# Nanobody designs against SirA

The target is the sporulation inhibitor of replication protein SirA, from Bacillaceae.

Target sequence: MRHYTVYLIEEEFANHFFGREVKLFQLFQEFMRTSPEQPEFIHLKKQITYITRQIPKDYIDDMISSSLNGRYNYAYSQNRHHIESESMQGGAILETGDRSVTVTSEGSFDMEVIFFEVLRKADSCFLAMDFEEKRHGWLKPIKERKFV

Starting nanobody, numbered sequentially along the chain: EVQLQASGGGFVQPGGSLRLSCAASGYLIELYAMGWFRQAPGKEREFVSAIKKGDDSTTYYADSVKGRFTISRDNSKNTVYLQMNSLRAEDTATYYCAPLEPGGRPYREEDYDYWGQGTQVTVSS

Structure prediction before any mutation:
């Protein structure tokens, strides 16, 4: 089972950290490893809050439902977007939170890509993080982010 | 772990030079304006210098150090520097670095978020 946390990065910092995303990943990883009771938590949280935007929940939820309705056995219940595919032998769940989106998946890696393709259409500044496998990436491809 | 480590202090004769460093971990200093403050025994902590965030070259100096001190940063090393030249006995103090809260005023110590350990500078003949 794969687990992703997707942040919506402030545009200024998305541009600044382009090509240097490992610095953001390391900061978010430190935050995820820090208990709220530890004194350093507040300083890590302040940085995360400064770097990120709140998830526009209604907008994101509407985009997901309108994009996926009638496909992949799509269903929405209890704040969770569900997809599954017998042909891909997999499933995935997306949930919108206050400052992050969580995606869990199993089977084909194409399952989470279905959700990621919807998110990248909504905003170019989504940064996905897999803390277990130490992987990260912008949902929008690098060459599509530069229109000059 | 969140740490701002000031270093490079020491003993120096009047007219000498020192270079202070402020290396950070758990804090991305390139997101913030960074400041140097100092505190002599029995005195309040006072502003020394600040540098704007990012690759911005905009710098600020207290009148007492202008022309003698130069602030700089190296974001690739997550480090801020203070080059101190033509040192005087009045520069003797513990020197601290700190990140400025967004929208804060560089000269106000209350607008700085996190204070690490300082480094001692002693200027005497």
């Amino acid at each position: 089972m794969r687990h992703y946390t997707v942040y919506l990065i402030e545009e200024e910092f998305a541009n600044h950290f382009f090509g240097r995303e490992v610095k953001l990943f390391q900061l978010f990883q430190e935050f995820m490893r820090t208990s709220p009771e530890q004194p350093e938590f507040i300083h890590l949280k302040k940085q995360i809050t400064y770097i990120t935007r709140q998830i526009p929940k209604d907008y994101i939820d509407d985009m997901i439902s309108s994009s996926l309705n009638g496909r992949y056995n799509y269903a929405y219940s209890q704040n969770r977007h569900h997809i599954e595919s017998e042909s891909m032998q997999g499933g995935a769940i997306l949930e919108t939170g206050d400052r992050s989106v969580t995606v869990t998946s199993e089977g084909s890696f194409d399952m989470e890509v279905i959700f990621f393709e919807v998110l990248r259409k909504a905003d170019s500044c989504f940064l996905a993080m897999d803390f277990e496998e130490k992987r990260h990436g912008w949902l929008k491809p690098i060459k599509e982010r530069k229109f000059v | 772990e969140v740490q701002l480590q000031a270093s490079g202090g020491g003993f120096v004769q009047p007219g000498g030079s020192l270079r202070l460093s402020c290396a950070a971990s758990g804090y991305l200093i390139e997101l913030y304006a960074m400041g140097w403050f100092r505190q002599a025994p029995g005195k309040e902590r006072e502003f020394v210098s600040a540098i704007k965030k990012g690759d911005d070259s905009t710098t600020y100096y207290a009148d007492s150090v202008k022309g003698r001190f130069t602030i700089s940063r190296d974001n690739s090393k997550n480090t801020v520097y203070l080059q101190m030249n033509s040192l005087r006995a009045e520069d003797t103090a513990t020197y601290y670095c700190a990140p400025l809260e967004p929208g804060g005023r560089p000269y106000r110590e209350e607008d700085y978020d996190y204070w690490g350990q300082g480094t001692q500078v002693t200027v005497s003949s």

Every structure and outcome here comes from computational prediction, not from measurement at the bench.

1. With Tyr27Leu + Glu30Lys + Leu31Gly, all in CDR1, predicted engagement of the target falls sharply. In the starting design, Tyr27 lies against target His43 and Gln47, Glu30 forms salt bridges with target Arg20 and Lys23, and Leu31 sits among target Phe13, Phe17, Tyr50 and Ile51. The variant cannot be placed reliably. Reversed charge and lost hydrophobic surface are both plausible causes, but we cannot separate them.

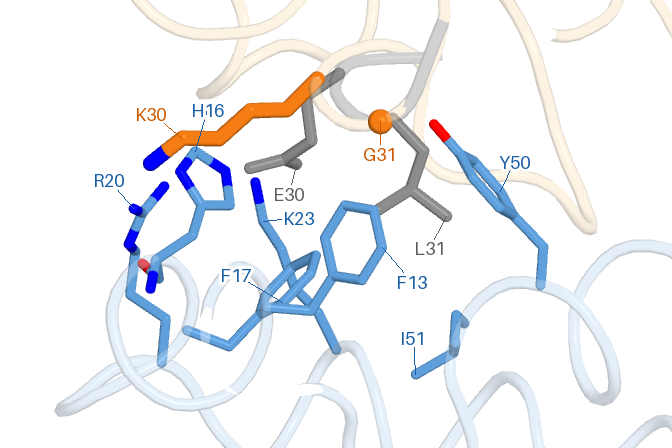
Leu31Gly and Glu30Lys overlaid on the earlier pose near target Phe17, Arg20, Lys23 and Tyr50, with old side chains gray, new ones orange and target residues blue. In every panel, a dashed line is a polar contact in that particular model; the text goes by what most predictions agree on, which may be fewer bonds.

2. The Tyr27Glu + Leu31Phe + Lys53Ser variant is likely to bind far less avidly than the running best, still the starting design. It too has no dependable pose. It trades a ring for a charge at 27, adds bulk at 31, and removes the CDR2 lysine that pairs with target Glu12 and hydrogen-bonds to target Tyr50. No single edit can be blamed.

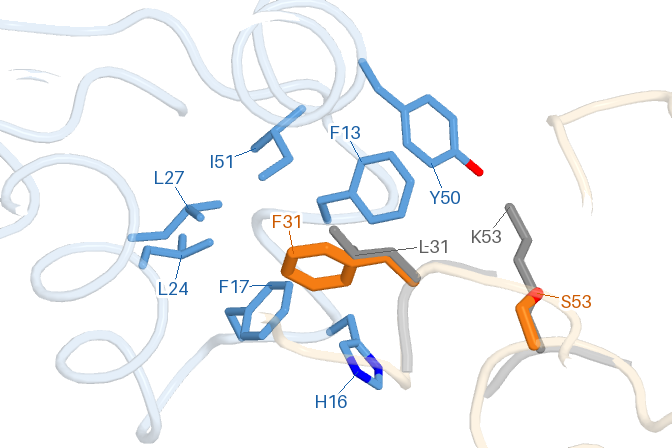
Leu31Phe and Lys53Ser overlaid on the earlier pose, with target Phe13, Phe17, Tyr50 and Ile51.

3. When Leu28Ile + Leu31Val + Asp113Asn is introduced, predicted binding improves. Ile28 keeps the leucine's contacts with target Phe17, Lys23 and Leu27, and its backbone hydrogen bond to target Gln47. Val31 holds the aromatic contacts but no longer reaches target Ile51. In CDR3, Asn113 gives up the salt bridge to target Lys46 and only grazes target His43, while framework Asn75 loses its backbone hydrogen bond to target Lys23. These contacts do not explain the gain, and the credit stays with the set. All three edits carry forward.

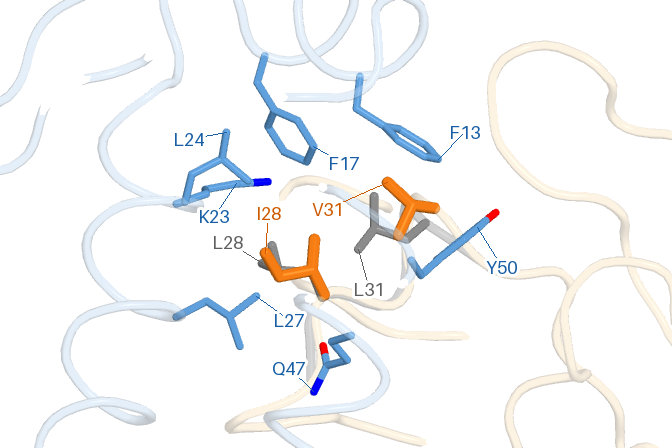
Leu28Ile and Leu31Val beside target Phe13, Phe17, Lys23, Leu27 and Tyr50.

4. For this binder, Ile28Asp is predicted to hinder binding severely. The isoleucine rests on target Phe17, Leu27 and, presumably, the aliphatic stem of Lys23. With aspartate the pose becomes uncertain. Burying a carboxylate there probably costs more than the nearby lysine could repay.

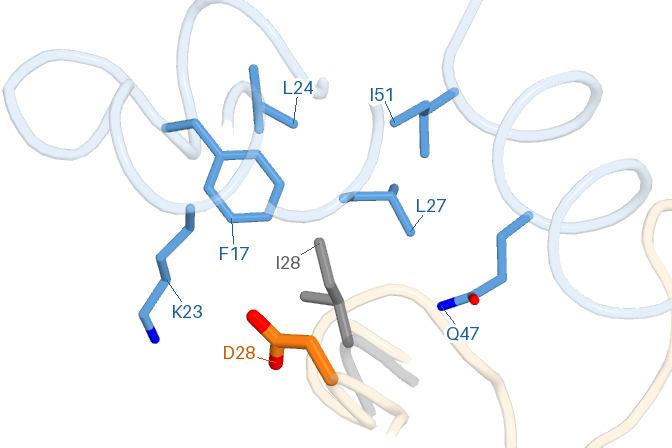
Ile28Asp with target Phe17, Lys23, Leu24 and Leu27.

5. The modelled interaction between the target and the Ile28Ser variant suffers greatly. Again no reliable placement emerges. Serine is uncharged, so charge cannot be the whole problem at 28; the site seems to need the nonpolar bulk that isoleucine supplies.

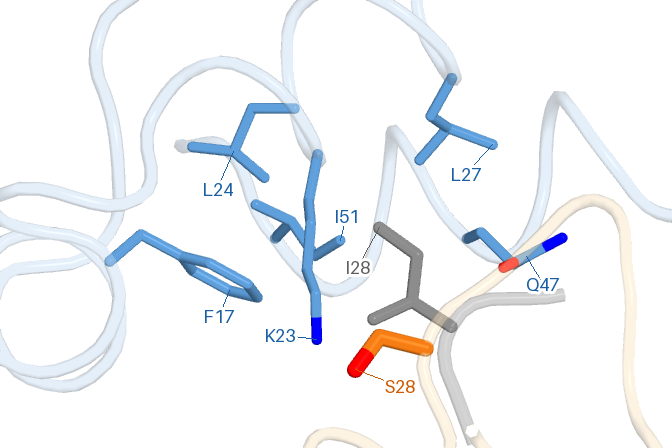
Ile28Ser overlaid on the earlier pose, near target Phe17, Lys23, Leu24 and Leu27.

6. In terms of predicted binding, Glu30Arg makes the binder far inferior to the running best. The glutamate hydrogen-bonds to target His16, touches target Phe17 and pairs with target Arg20 and Lys23. The arginine variant has no trustworthy pose, most likely because it presents a positive charge to a basic patch. The lysine in design 1 would face the same difficulty.

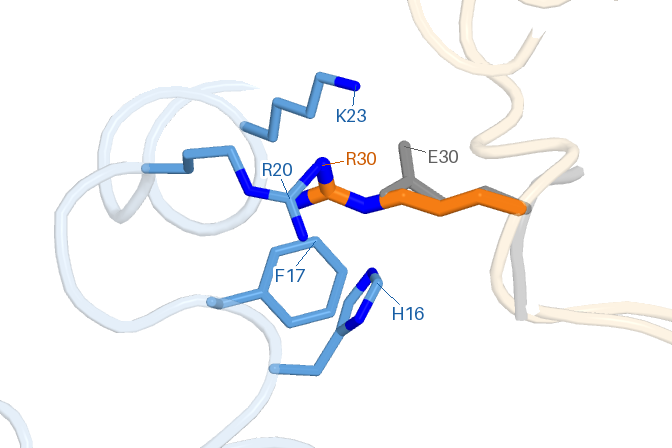
Glu30Arg overlaid on the earlier pose, with target His16, Phe17, Arg20 and Lys23.

7. Computed engagement of the target by the Asn113Tyr variant wanes. Where the asparagine only brushed target His43, the tyrosine leans on target Lys46. Binder Glu101 also gains a salt bridge to that lysine, and binder Asn75 recovers its hydrogen bond to target Lys23. The added contacts do not account for the decline, and Asn113 stays.

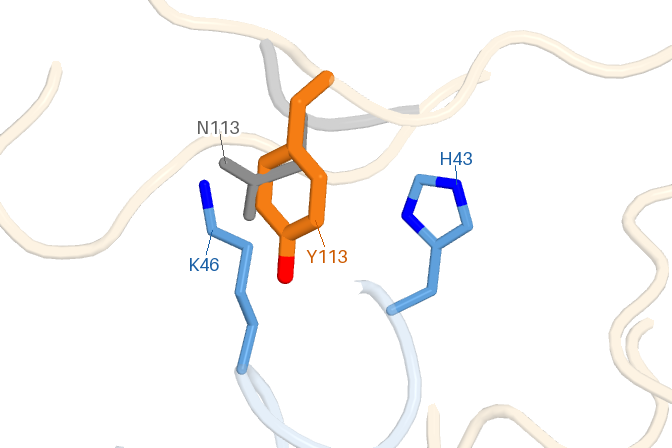
Asn113Tyr beside target His43 and Lys46.

8. The Tyr27Arg variant is likely to bind much less avidly than the running best. The tyrosine lies against target Gln47, and with arginine the binder finds no well-defined position. A flexible, charged chain is presumably a poor substitute for a broad ring on this helix.

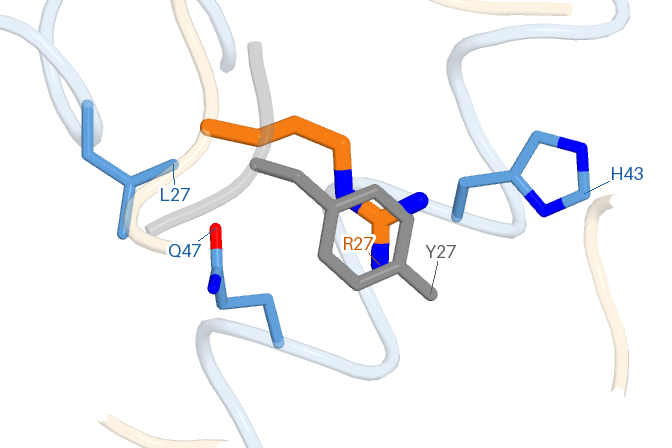
Tyr27Arg with target Leu27, His43 and Gln47.

9. When Gly54Leu is introduced into CDR2, binding is predicted to improve. The glycine made no consistent contact, whereas leucine reaches target Phe13 and His16, probably covering ring surface that had gone unused. Elsewhere, binder Tyr27 regains target His43, Ile28 adds target Leu24, and the Asn75 hydrogen bond to target Lys23 returns. Leu54 joins the running best.

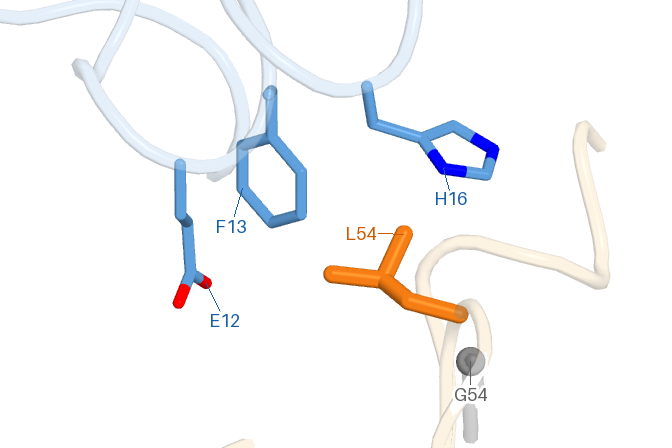
Gly54Leu beside target Glu12, Phe13 and His16.

10. For this binder, Tyr32His in CDR1 helps predicted binding. The tyrosine lay against target Gln47 and Tyr50; histidine keeps the Tyr50 contact and hydrogen-bonds to Gln47. Around it, binder Tyr27 reaches target Leu44 and Val2 reaches target Glu30. Binder Glu1, Gly26 and Val31 lose backbone hydrogen bonds, and Glu1 comes near the like charge of target Glu40. The smaller ring, with its polar nitrogens, apparently suits the glutamine well enough to offset those costs. His32 is kept.

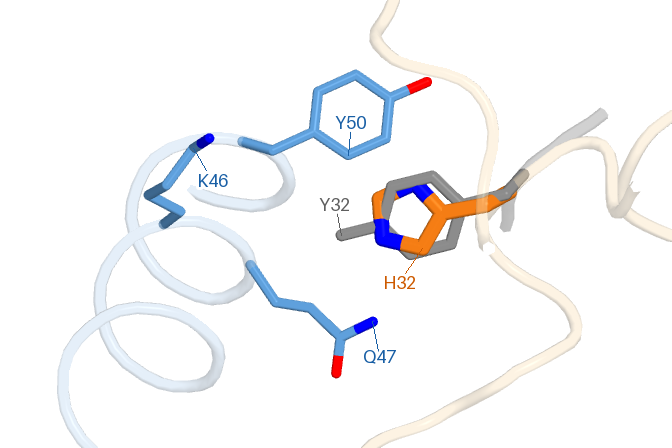
Tyr32His with target Lys46, Gln47 and Tyr50.

11. The interaction between the target and the Val31Asp variant is expected to suffer badly. Valine now nestles among target Phe13, Phe17, Gln47 and Ile51, and the aspartate variant cannot be positioned with any certainty. The two side chains are similar in size, which points to the cost of a charge in a largely hydrophobic site.

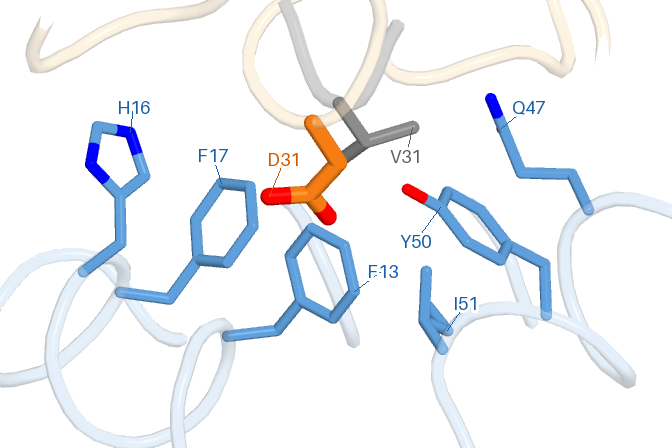
Val31Asp overlaid on the earlier pose, among target Phe13, Phe17, Gln47 and Ile51.

12. In terms of modelled binding, Tyr27His + Ile28Met + Leu54Phe leaves the binder well below the running best. His27 loses target His43 and Leu44 and only skims Gln47. Met28 loses target Leu24, while Phe54 meets the same target residues as leucine did: Glu12, Phe13 and His16. Binder Val2 shifts from target Glu30 and Glu40 to His43, and Val31 regains target Tyr50. The thinner contact at 27 is a reasonable suspect, though the edits are confounded.

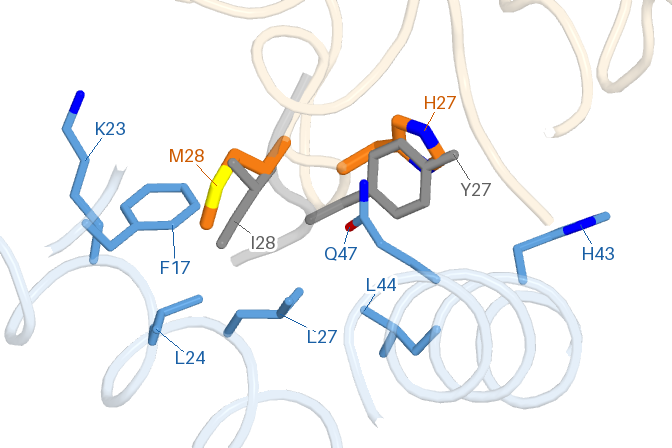
Ile28Met and Tyr27His with target Phe17, Leu24, His43, Leu44 and Gln47.

13. Predicted engagement of the target by the Ile28Phe variant drops steeply. Phenylalanine retains all of the isoleucine's partners, target Phe17, Lys23, Leu24 and Leu27, along with the backbone hydrogen bond to Gln47. Binder Val31 even regains target Tyr50. The contacts do not explain the loss. Perhaps the ring is too large or rigid for a site that accepts leucine and isoleucine.

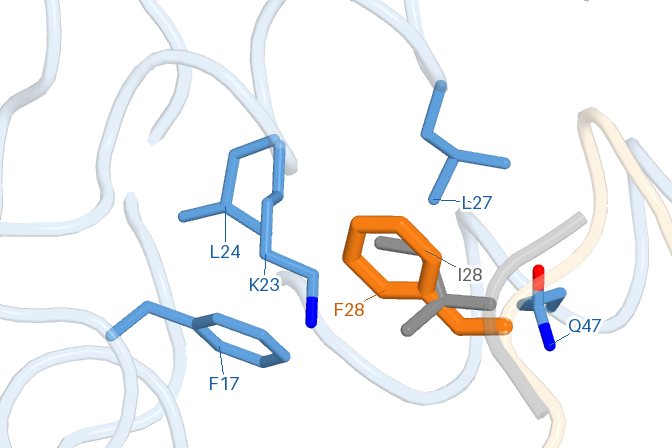
Ile28Phe among target Phe17, Lys23, Leu24 and Leu27.

14. The Lys53Asn variant is likely to bind about as well as the running best. Asparagine makes no lasting contact, so the salt bridge to target Glu12 and the hydrogen bond to target Tyr50 both go. Meanwhile binder Asp55 hydrogen-bonds to target His16, and Val31 touches target Tyr50. Either these compensate or the lysine contributes little, which suggests that losing it was not the main trouble in design 2. The running best keeps Lys53.

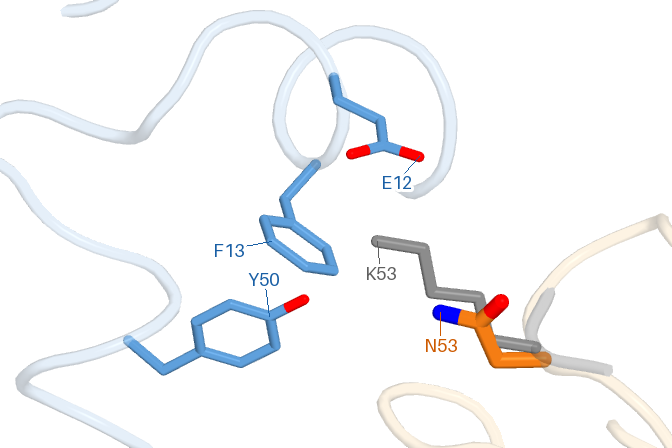
Lys53Asn near target Glu12, Phe13 and Tyr50.

15. When Tyr27Met is introduced, predicted binding is greatly weakened. Tyrosine spans target His43, Leu44 and Gln47, but methionine makes only glancing contact with target Leu27 and Gln47. Binder Val2 also loses target Glu30, and a new hydrogen bond from Asp55 to target His16 does not rescue the design. Taken with the other replacements at 27, this suggests a need for a large, flat ring, beyond hydrophobicity alone.

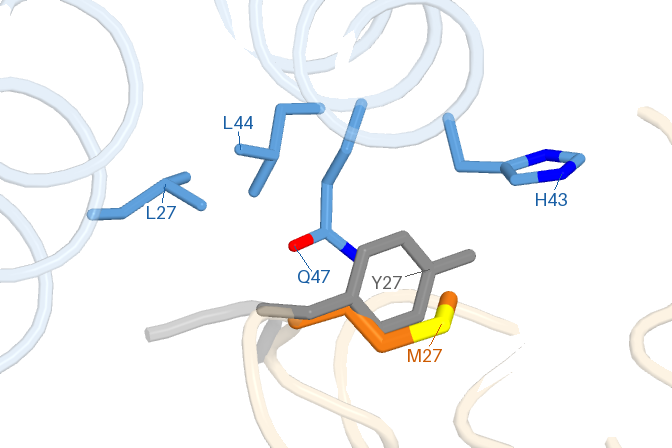
Tyr27Met with target Leu27, His43, Leu44 and Gln47.

16. For this binder, Tyr114Ser in CDR3 is expected to hinder binding heavily. Serine exchanges the ring's packing against target His43 for a hydrogen bond to it. Binder Val31 gains target Tyr50, but Tyr27 loses target Leu44 and Val2 loses target Glu30. Tyr114 may therefore both cover the histidine and brace its own neighbors, which a small hydroxyl side chain cannot do.

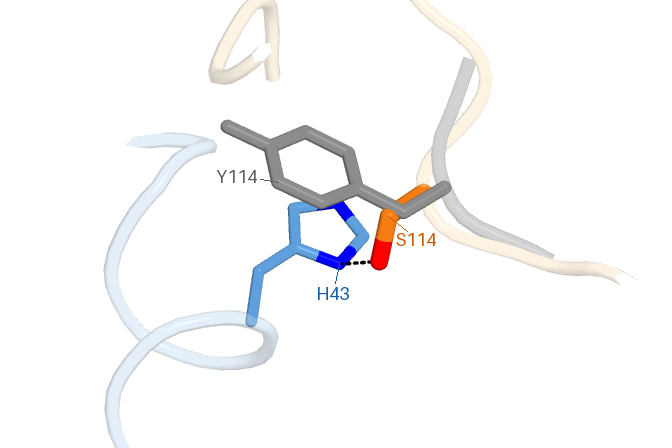
Tyr114Ser beside target His43.

The best overall is design 10, which carries Leu28Ile + Leu31Val + Tyr32His + Gly54Leu + Asp113Asn. It is predicted to bind far better than the starting nanobody, and its interface is modelled with confidence.

Final sequence: EVQLQASGGGFVQPGGSLRLSCAASGYIIEVHAMGWFRQAPGKEREFVSAIKKLDDSTTYYADSVKGRFTISRDNSKNTVYLQMNSLRAEDTATYYCAPLEPGGRPYREEDYNYWGQGTQVTVSS

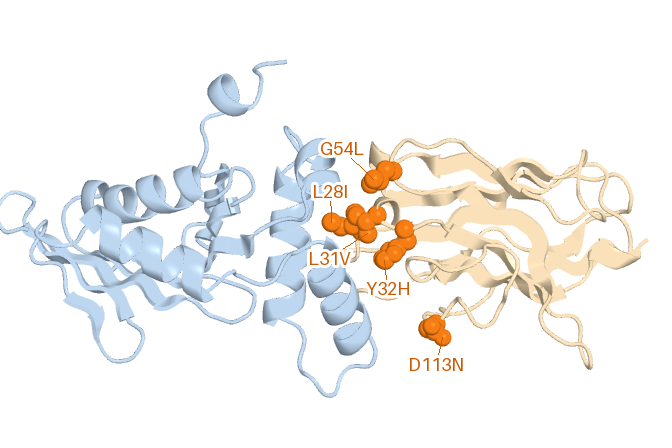
The whole final complex, with the target pale blue, the binder pale orange and side chains that differ from the start as orange spheres.

On this mostly helical face of SirA, the predictions favor an interface carried by CDR1. They favor medium-sized, branched aliphatic side chains at binder positions 28 and 31: isoleucine against target Phe17, Lys23, Leu24 and Leu27, and valine against target Phe13, Phe17 and Ile51. Position 30 does best as glutamate, facing target His16 and Lys23, and position 32 as histidine, hydrogen-bonded to target Gln47. Tyrosines at binder 27 and 114 cover the region around target His43, and leucine at 54 extends the interface over target Phe13 and His16. The salt bridge from binder Lys53 appears dispensable.

The predictions argue against a positive charge at 30, aspartate at 28 or 31, serine or phenylalanine at 28, tyrosine at 113, and replacing the tyrosine at 27 or 114. Side-chain shape and polarity seem a better guide here than the mere gain of a contact.